# A nanobody against 6-carboxy-5,6,7,8-tetrahydropterin synthase

The target, 6-carboxy-5,6,7,8-tetrahydropterin synthase from Flammeovirgaceae: MKIFKSYTFEAAHFLPHMPEGHPCRRIHGHSWKMELHFDGELVMPYEWLIDFHEIDTAVDPIYKILDHNFLNEVEGLENPTSEVISIWVWNKVKAKLPALYKVVIFETPEAGSEYLGE

The starting nanobody: QVQLVESGGGLVQPGGSLRLSCAASGFTFEIVSMGWYRQAPGKQRELVARFKDEDYTLYADSVKGRFTISGDNAKNTVYLQMNSLKPEDTAVYYCNAFARDREDPHVYEFYWGQGTQVTVSS

Predicted starting complex, target first:
């Protein structure tokens, strides 16, 4: 069985390795979307994979770090591409929720990164 | 226009304490977080501490355990309690606000105070 849960957060970043004058070198914000995807067996007697509230509980600490923040000041996000953010989210959540198999980070509605743990 | 008013700097002996405060005023932007940076002579400006809310504070490694940042988001005010001060803490301390434009919510800027001198001298 596969399930997912998504979260939106508002955050600013810049990409420090871009040349001066490049638009991504300046601090700017996005409305980000984060998807967490889970794969596993149904759990009796509830016949769900995971309670969605359990997912929310595991995510809440990292959501509070990401939302309404300047990502470049967060440890591990000094170069905050969608790829780096997806890995960072995986590393924070996987141990709490072992059924996690994919993290998707959308920087814009049209563009994002998928991380599958390897 | 955002204005940041700092207070609490001064001269202290090593091992002493100071409390810095900073109040932001202005009504055309949303303050996301506030913090303190410092700049010693001949050095680059460095982050000391940042306060977003009760769930997120950030400290430079050099000040952890000695400095405590706190804030009152309703008053747009941030405080820095500096204990066990060392000569190496001597610098100009700048209040900083990280703010989001209300008309374009993807535009963010840092705003800076004038700075307050902290001198730790034996």
């Amino acid at each position: 069985m596969k399930i997912f849960k998504s979260y939106t957060f508002e955050a600013a970043h810049f990409l420090p390795h871009m040349p001066e004058g490049h638009p991504c070198r300046r601090i700017h914000g996005h409305s980000w979307k984060m998807e967490l995807h889970f794969d596993g067996e149904l759990v009796m007697p509830y016949e769900w994979l995971i309670d969605f509230h359990e997912i929310d509980t595991a995510v809440d600490p990292i959501y509070k770090i990401l939302d309404h923040n300047f990502l470049n000041e967060v440890e591990g996000l000094e170069n905050p591409t969608s790829e780096v953010i997806s890995i960072w989210v995986w590393n924070k959540v996987k141990a709490k929720l072992p059924a996690l198999y994919k993290v998707v980070i959308f920087e814009t509605p049209e563009a994002g990164s998928e991380y599958l743990g390897e | 226009q955002v204005q940041l008013v700092e207070s609490g700097g001064g001269l202290v002996q090593p091992g002493g304490s100071l409390r810095l405060s900073c109040a932001a005023s202005g009504f055309t932007f949303e303050i996301v977080s506030m913090g303190w940076y410092r700049q010693a002579p001949g050095k680059q400006r460095e982050l000391v501490a940042r306060f977003k809310d009760e769930d997120y504070t950030l400290y430079a490694d050099s000040v952890k355990g000695r400095f405590t940042i706190s804030g009152d988001n309703a008053k747009n005010t941030v405080y820095l309690q500096m204990n066990s001060l060392k000569p190496e803490d001597t610098a100009v301390y700048y209040c900083n606000a990280f703010a989001r434009d209300r008309e374009d919510p993807h535009v963010y800027e840092f705003y800076w105070g004038q700075g307050t001198q902290v001198t730790v001298s034996s």

The site on the target combines strand residues E10 to A12 and H28 to S31, helical residues K64, I65 and E73, and loop residues including I27 and D67 to F70. Numbering is sequential along each chain, with no antibody scheme.

The binder's CDR1 meets target H68 through V32. Its CDR2 reaches from target K64 to E73, which also accepts a hydrogen bond from framework residue Y37. Its CDR3 covers the strands and the nearby target residues I27, H68 and F70. All structures and binding effects described here are inferred by computation, and none has been measured. Each round changes the binder, starting from the best design so far and being judged against it.

## The surface from K64 to F70

In round 1, the variant is D55G, and the predicted verdict is neutral for binding. D55 lies against target K64 and forms a salt bridge with it, whereas glycine only grazes it. Binder K52 and F98 also lose contact with target N69 and I27, respectively. The salt bridge appears dispensable, perhaps because water competes for these charges. The starting design stays.

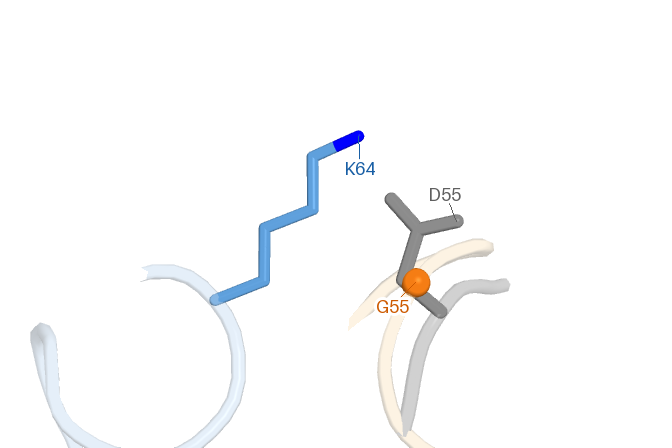
D55G beside target K64, with the old side chain gray, the new one orange and target residues blue. Throughout, dashed lines are the polar contacts of just the one model drawn; a bond that most other predictions lack is treated as absent in the text.

If you make K52S/Y108I in round 2, predicted binding goes down sharply. K52 hydrogen-bonds to the backbone of target K64 and D67, while Y108 in CDR3 covers target A12 and G29. Serine has little reach and isoleucine lacks a flat ring. Either could matter, but the variant has no reliable modelled position on the target.

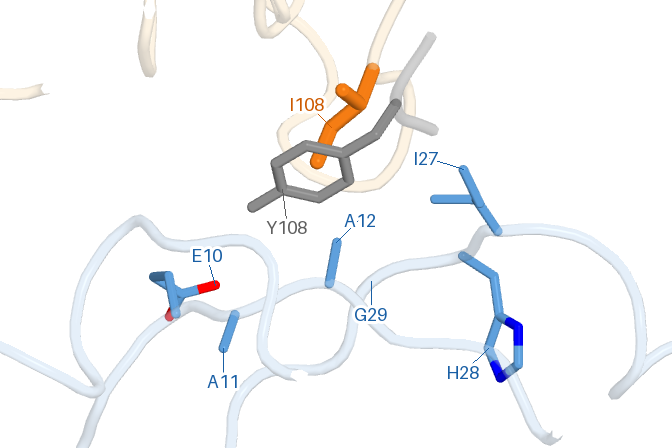
Y108I laid onto the earlier design's pose, near target E10 to A12 and I27 to G29.

Round 3's V32P is a large predicted loss for binding. V32 rests against target H68, and with proline the complex cannot be modelled convincingly. Proline restricts the backbone and removes its amide hydrogen, so it may distort CDR1.

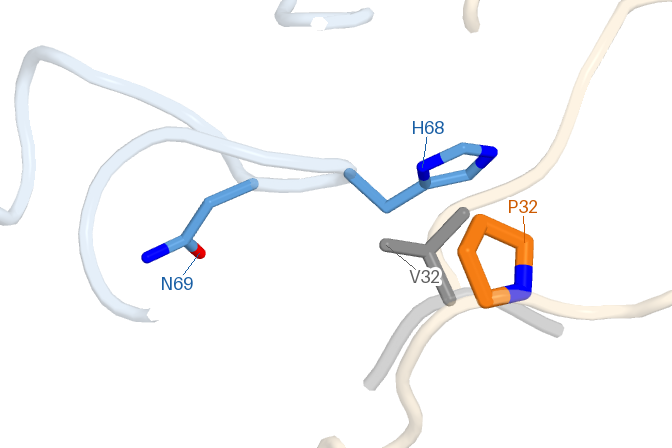
V32P near target H68 and N69.

For round 4's variant, V32L/F110M, the predicted verdict is stabilizing. Leucine only brushes target H68, and methionine in CDR3 keeps phenylalanine's contact with target F70 while giving up I27. Elsewhere, binder L47 meets target E73, Y56 hydrogen-bonds to target N69, and F98 replaces K52 against N69. R100 loses its salt bridge to target E10. The gain may come from this resettling, though neither change can be credited alone. Both are carried forward.

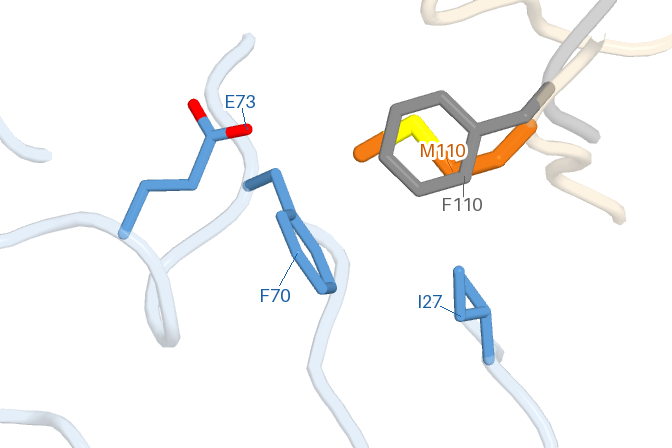
F110M near target I27, F70 and E73.

## CDR3 and the target strands

If you make Y56W/Y108K in round 5, predicted binding falls steeply. Y56 in CDR2 contacts target I65 and hydrogen-bonds to N69, and Y108 covers target A12 and G29. Tryptophan adds bulk and removes the hydroxyl, while lysine trades a ring for a flexible charged chain. No dependable binding arrangement emerges to distinguish their effects.

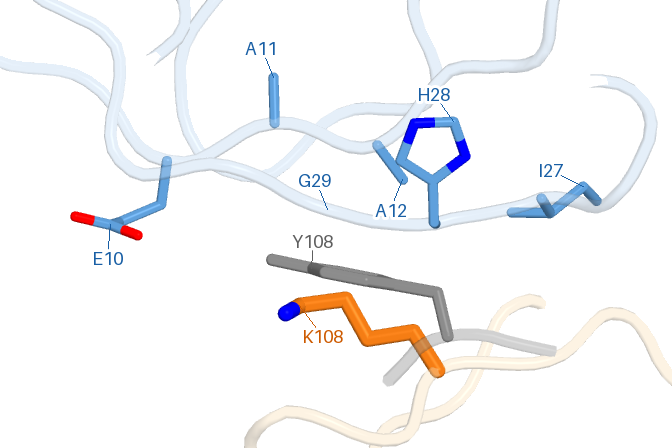
Y108K laid onto the earlier design's pose, near target E10 to A12 and I27 to G29.

F29Y/H106G, in round 6, is a predicted loss. Binder position 29 in CDR1 makes no steady contact with either ring. H106 in CDR3 forms a backbone-to-backbone hydrogen bond with target G29, lies against G29 and H30, and hydrogen-bonds to S31. Glycine keeps only a faint touch on G29, making it the likelier cause.

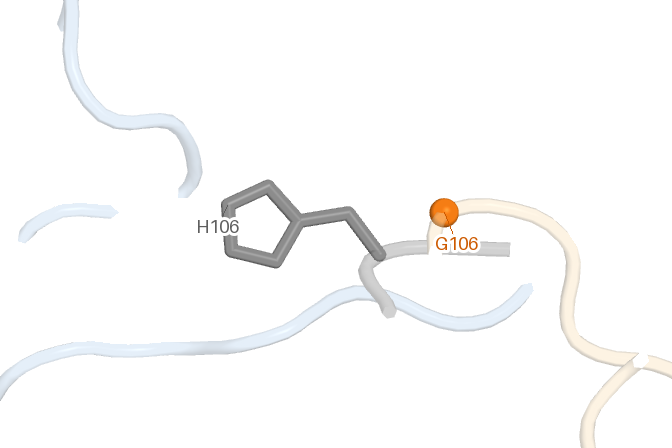
H106G with the old binder laid onto the new pose, where no target residue is close enough to be drawn.

Round 7's variant, R100D/Y108W, is computed to be destabilizing. R100 in CDR3 hydrogen-bonds to target H68, but aspartate makes no lasting contact. Tryptophan spreads over target E10, A11 and A12 and leaves G29. That shift could be costly, as could a new negative charge near target E10.

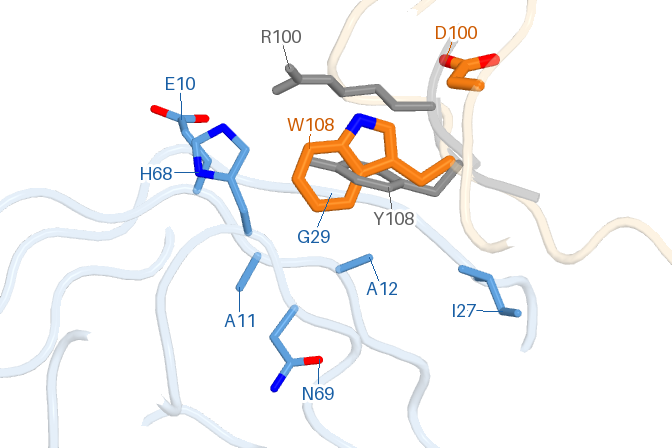
R100D/Y108W near target E10 to A12, I27, G29, H68 and N69.

## E73, F70 and their surroundings

If you make R50S in round 8, predicted binding drops sharply. R50 in CDR2 lies along target E73 and forms a salt bridge with it. Serine supplies neither the length nor the charge, and the binder finds no credible placement. This single change suggests that R50 is an anchor.

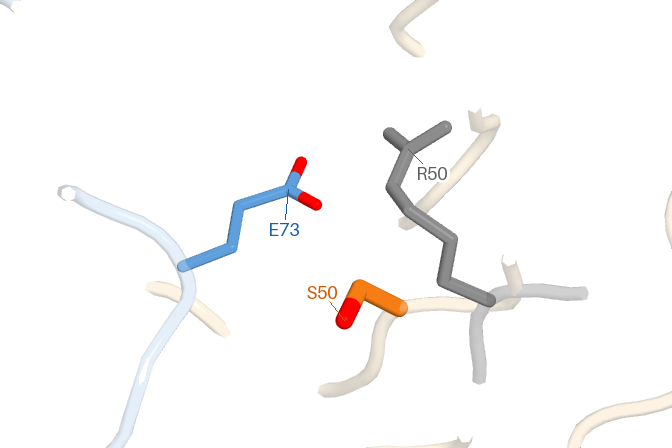
R50S near target E73.

L32N/Y108Q is a predicted loss in round 9. Asparagine sits more closely against target H68 than leucine does. Glutamine leaves target A12 but hydrogen-bonds to E10, S31 and the backbones of G29 and H30. Meanwhile, binder H106 loses its hold on target G29, and F98 loses target F70. The new polar contacts seem not to repay what is displaced.

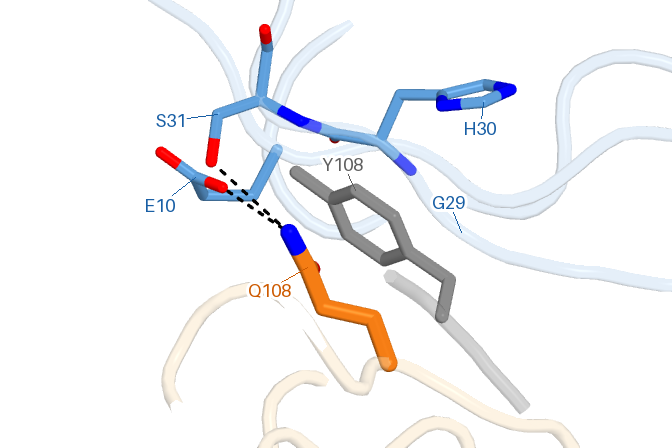
Y108Q with the old binder laid onto the new pose, near target E10, G29, H30 and S31.

For R50M/Y56L in round 10, the predicted verdict is strongly destabilizing. Methionine cannot make arginine's salt bridge to target E73, and leucine cannot make tyrosine's hydrogen bond to target N69. The modelled placement is unreliable. This fits the result for R50S, although Y56L may contribute.

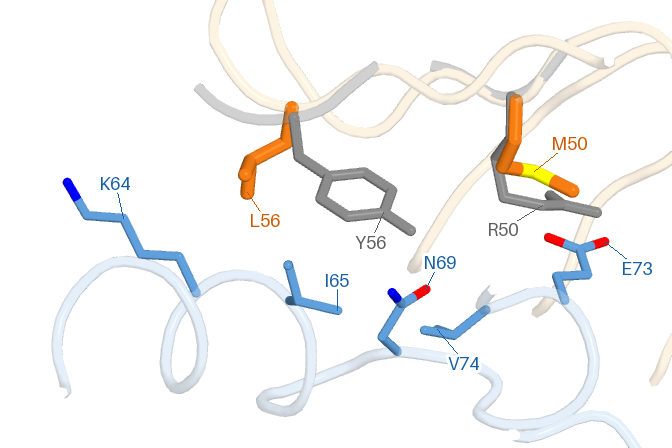
R50M/Y56L laid onto the earlier design's pose, near target K64, I65, N69, E73 and V74.

If you make F98Y/Y108F in round 11, predicted binding goes far down. F98 in CDR3 nestles against target A12, N69 and F70, and Y108 also meets A12. One ring gains a hydroxyl and the other loses one. The first may be hard to bury or the second hard to spare, but without a trustworthy complex the cause stays open.

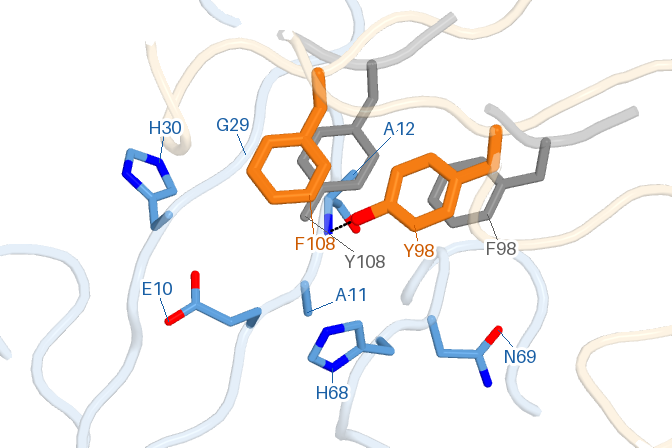
F98Y/Y108F near target E10 to A12, G29, H30, H68 and N69.

Round 12's M110V is a large predicted loss. Methionine reaches target F70, whereas the shorter, branched valine touches I27 instead. Binder H106 also loses its backbone hydrogen bond to target G29 and its close fit against G29 and H30. Reaching F70, as both phenylalanine and methionine do, may help seat CDR3.

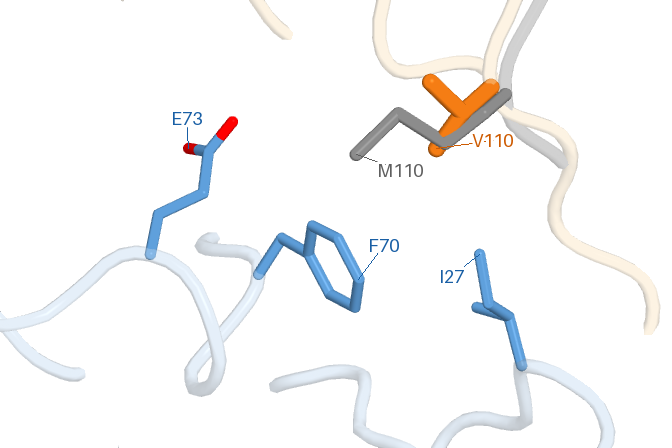
M110V near target I27, F70 and E73.

The round 13 variant, L58K, is predicted to be stabilizing. Leucine in CDR2 leans on target E73, while lysine hydrogen-bonds to that residue's backbone. Binder K52 regains target N69 as Y56 lets go of it. A long amine-tipped chain plausibly suits the carbonyl oxygen and the acidic surroundings of target E73 and E75. The change is carried forward.

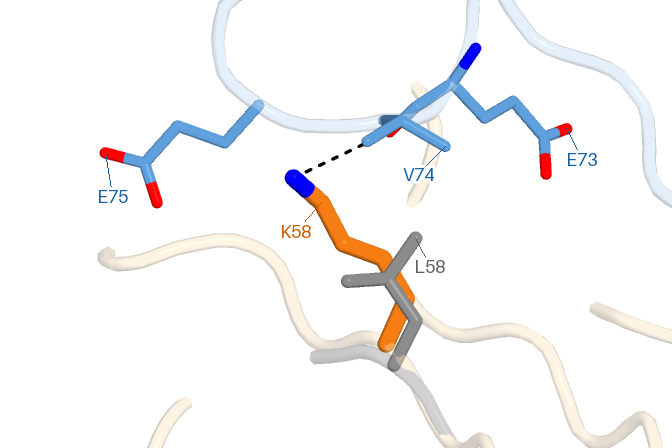
L58K near target E73, V74 and E75.

If you make K58L/E103Y in round 14, predicted binding goes down. Leucine again rests on target E73 without the backbone hydrogen bond, and contact with target N69 passes back from binder K52 to Y56. Position 103 in CDR3 has no steady contact before or after. The reversal supports lysine at 58, though an indirect effect of E103Y remains possible.

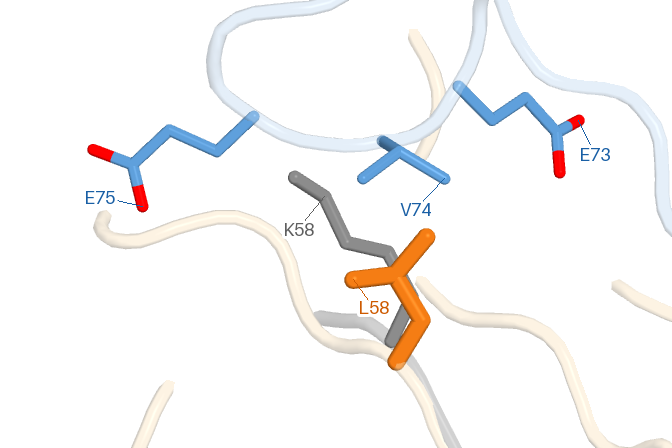
K58L near target E73, V74 and E75.

## Around E10, G29 and H68

D55N/Y108E, in round 15, is a large predicted loss, with no convincing bound arrangement. Asparagine removes the charge that pairs with target K64, but round 1 suggests that this pair can be spared. Suspicion therefore leans toward glutamate, which replaces the ring over target A12 and G29 with a negative charge near E10.

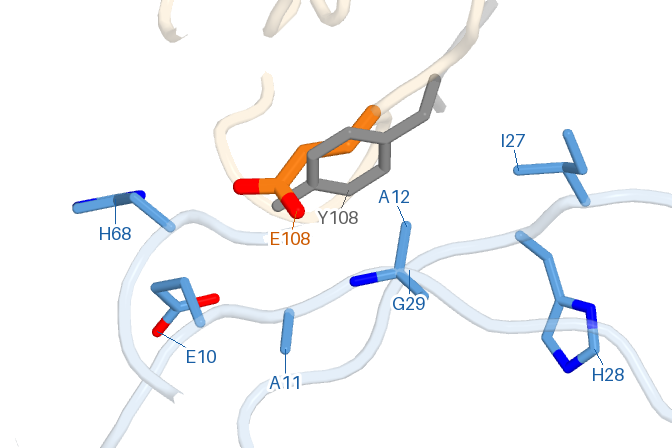
Y108E near target E10 to A12, I27 to G29 and H68.

For Y108R in round 16, the predicted verdict is strongly destabilizing. Arginine forms a salt bridge with target E10, bonds backbone to backbone with G29 and lies along G29 to S31, but it leaves A12. Binder L32 and S33 gain hydrogen bonds to target H68. However, binder R50, K52 and D55 lose their close fit against target E73, N69 and K64, respectively. An attractive local charge pair apparently comes at the expense of CDR2's fit.

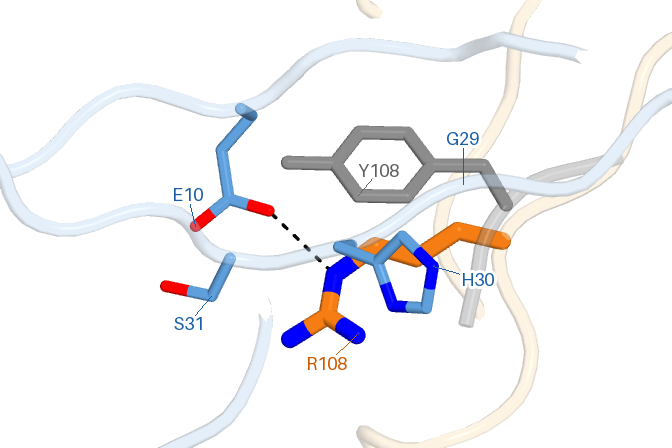
Y108R with the old binder laid onto the new pose, near target E10, G29, H30 and S31.

If you make R100Y/M110Y in round 17, predicted binding falls sharply. Tyrosines replace the flexible side chains that hydrogen-bond to target H68 and touch F70, and the binder can no longer be placed reliably. Phenylalanine fits at 110 in the starting design, so a ring there is not enough to explain the loss. The added hydroxyl or the change at 100 may be responsible.

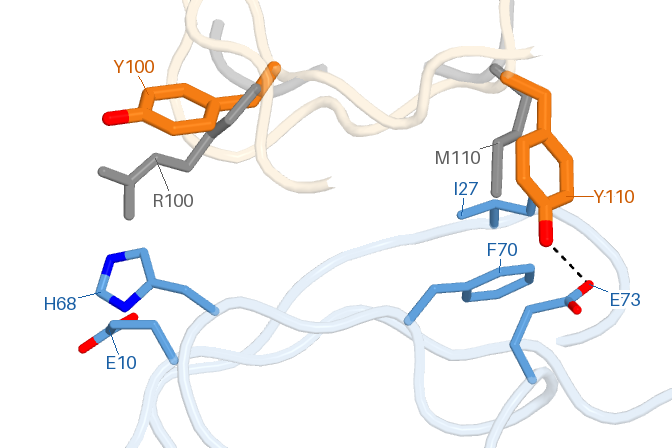
R100Y/M110Y near target E10, I27, H68, F70 and E73.

Round 18's K52R/Y108K is a large predicted loss. K52 hydrogen-bonds to the backbone of target D67 and fits against H68 and N69, where arginine's broader tip might crowd. Lysine at 108 again removes the ring from target A12 and G29. As in round 5, no dependable complex emerges, so K52R cannot be judged separately.

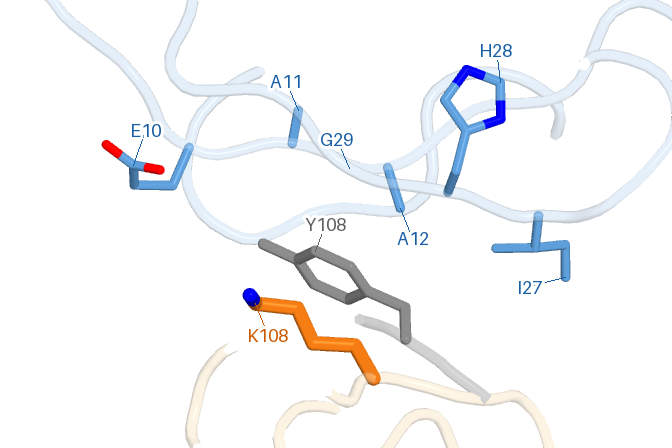
Y108K laid onto the earlier design's pose, near target E10 to A12 and I27 to G29.

For round 19's L32R/R100Q, the predicted verdict is stabilizing. Where leucine only skims target H68, arginine lies against it and forms a hydrogen bond. Glutamine gives up R100's hydrogen bond to the same histidine, so that role passes from CDR3 to CDR1. Binder R50 fits less closely against target E73 but keeps its salt bridge. H68 may be better approached from position 32, although the two changes are not separated. Both are kept.

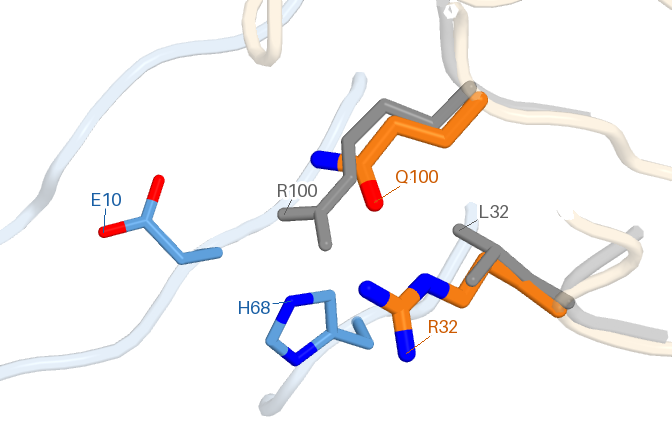
L32R/R100Q near target E10 and H68.

## What this target wants from a binder

The best design overall carries V32R/L58K/R100Q/F110M. Its modelled interface is confident, and its predicted binding is far better than that of the starting nanobody.

Its sequence: QVQLVESGGGLVQPGGSLRLSCAASGFTFEIRSMGWYRQAPGKQRELVARFKDEDYTKYADSVKGRFTISGDNAKNTVYLQMNSLKPEDTAVYYCNAFAQDREDPHVYEMYWGQGTQVTVSS

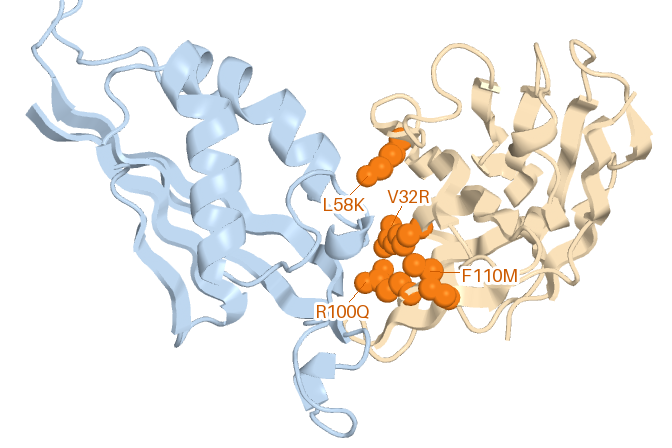
The whole final complex, with the target pale blue, the binder pale orange and side chains that differ from the start as orange spheres.

Around target E73, the predictions favor long, positively charged side chains: R50 for the salt bridge and K58 for the backbone hydrogen bond, supported by framework Y37 and L47. At target H68, they favor R32 paired with Q100. Binder K52 against the backbone of target K64 and D67, and Y56 against target I65, are sensible to retain, though neither is changed alone. The D55 salt bridge appears optional.

In CDR3, the predictions favor F98 against target A12, N69 and F70, H106 along G29 to S31, and Y108 over A12 and G29. Every variant that replaces Y108 fares worse, though only arginine is tried alone. Position 110 appears to need a nonpolar side chain that reaches target F70, and M110 contacts both F70 and I27 in the best design.

The predictions disfavor proline at 32, loss of the arginine at 50 and valine at 110. They also caution against trading Y108 for polar contacts with target E10, since those new bonds come with a poorer fit elsewhere in the interface.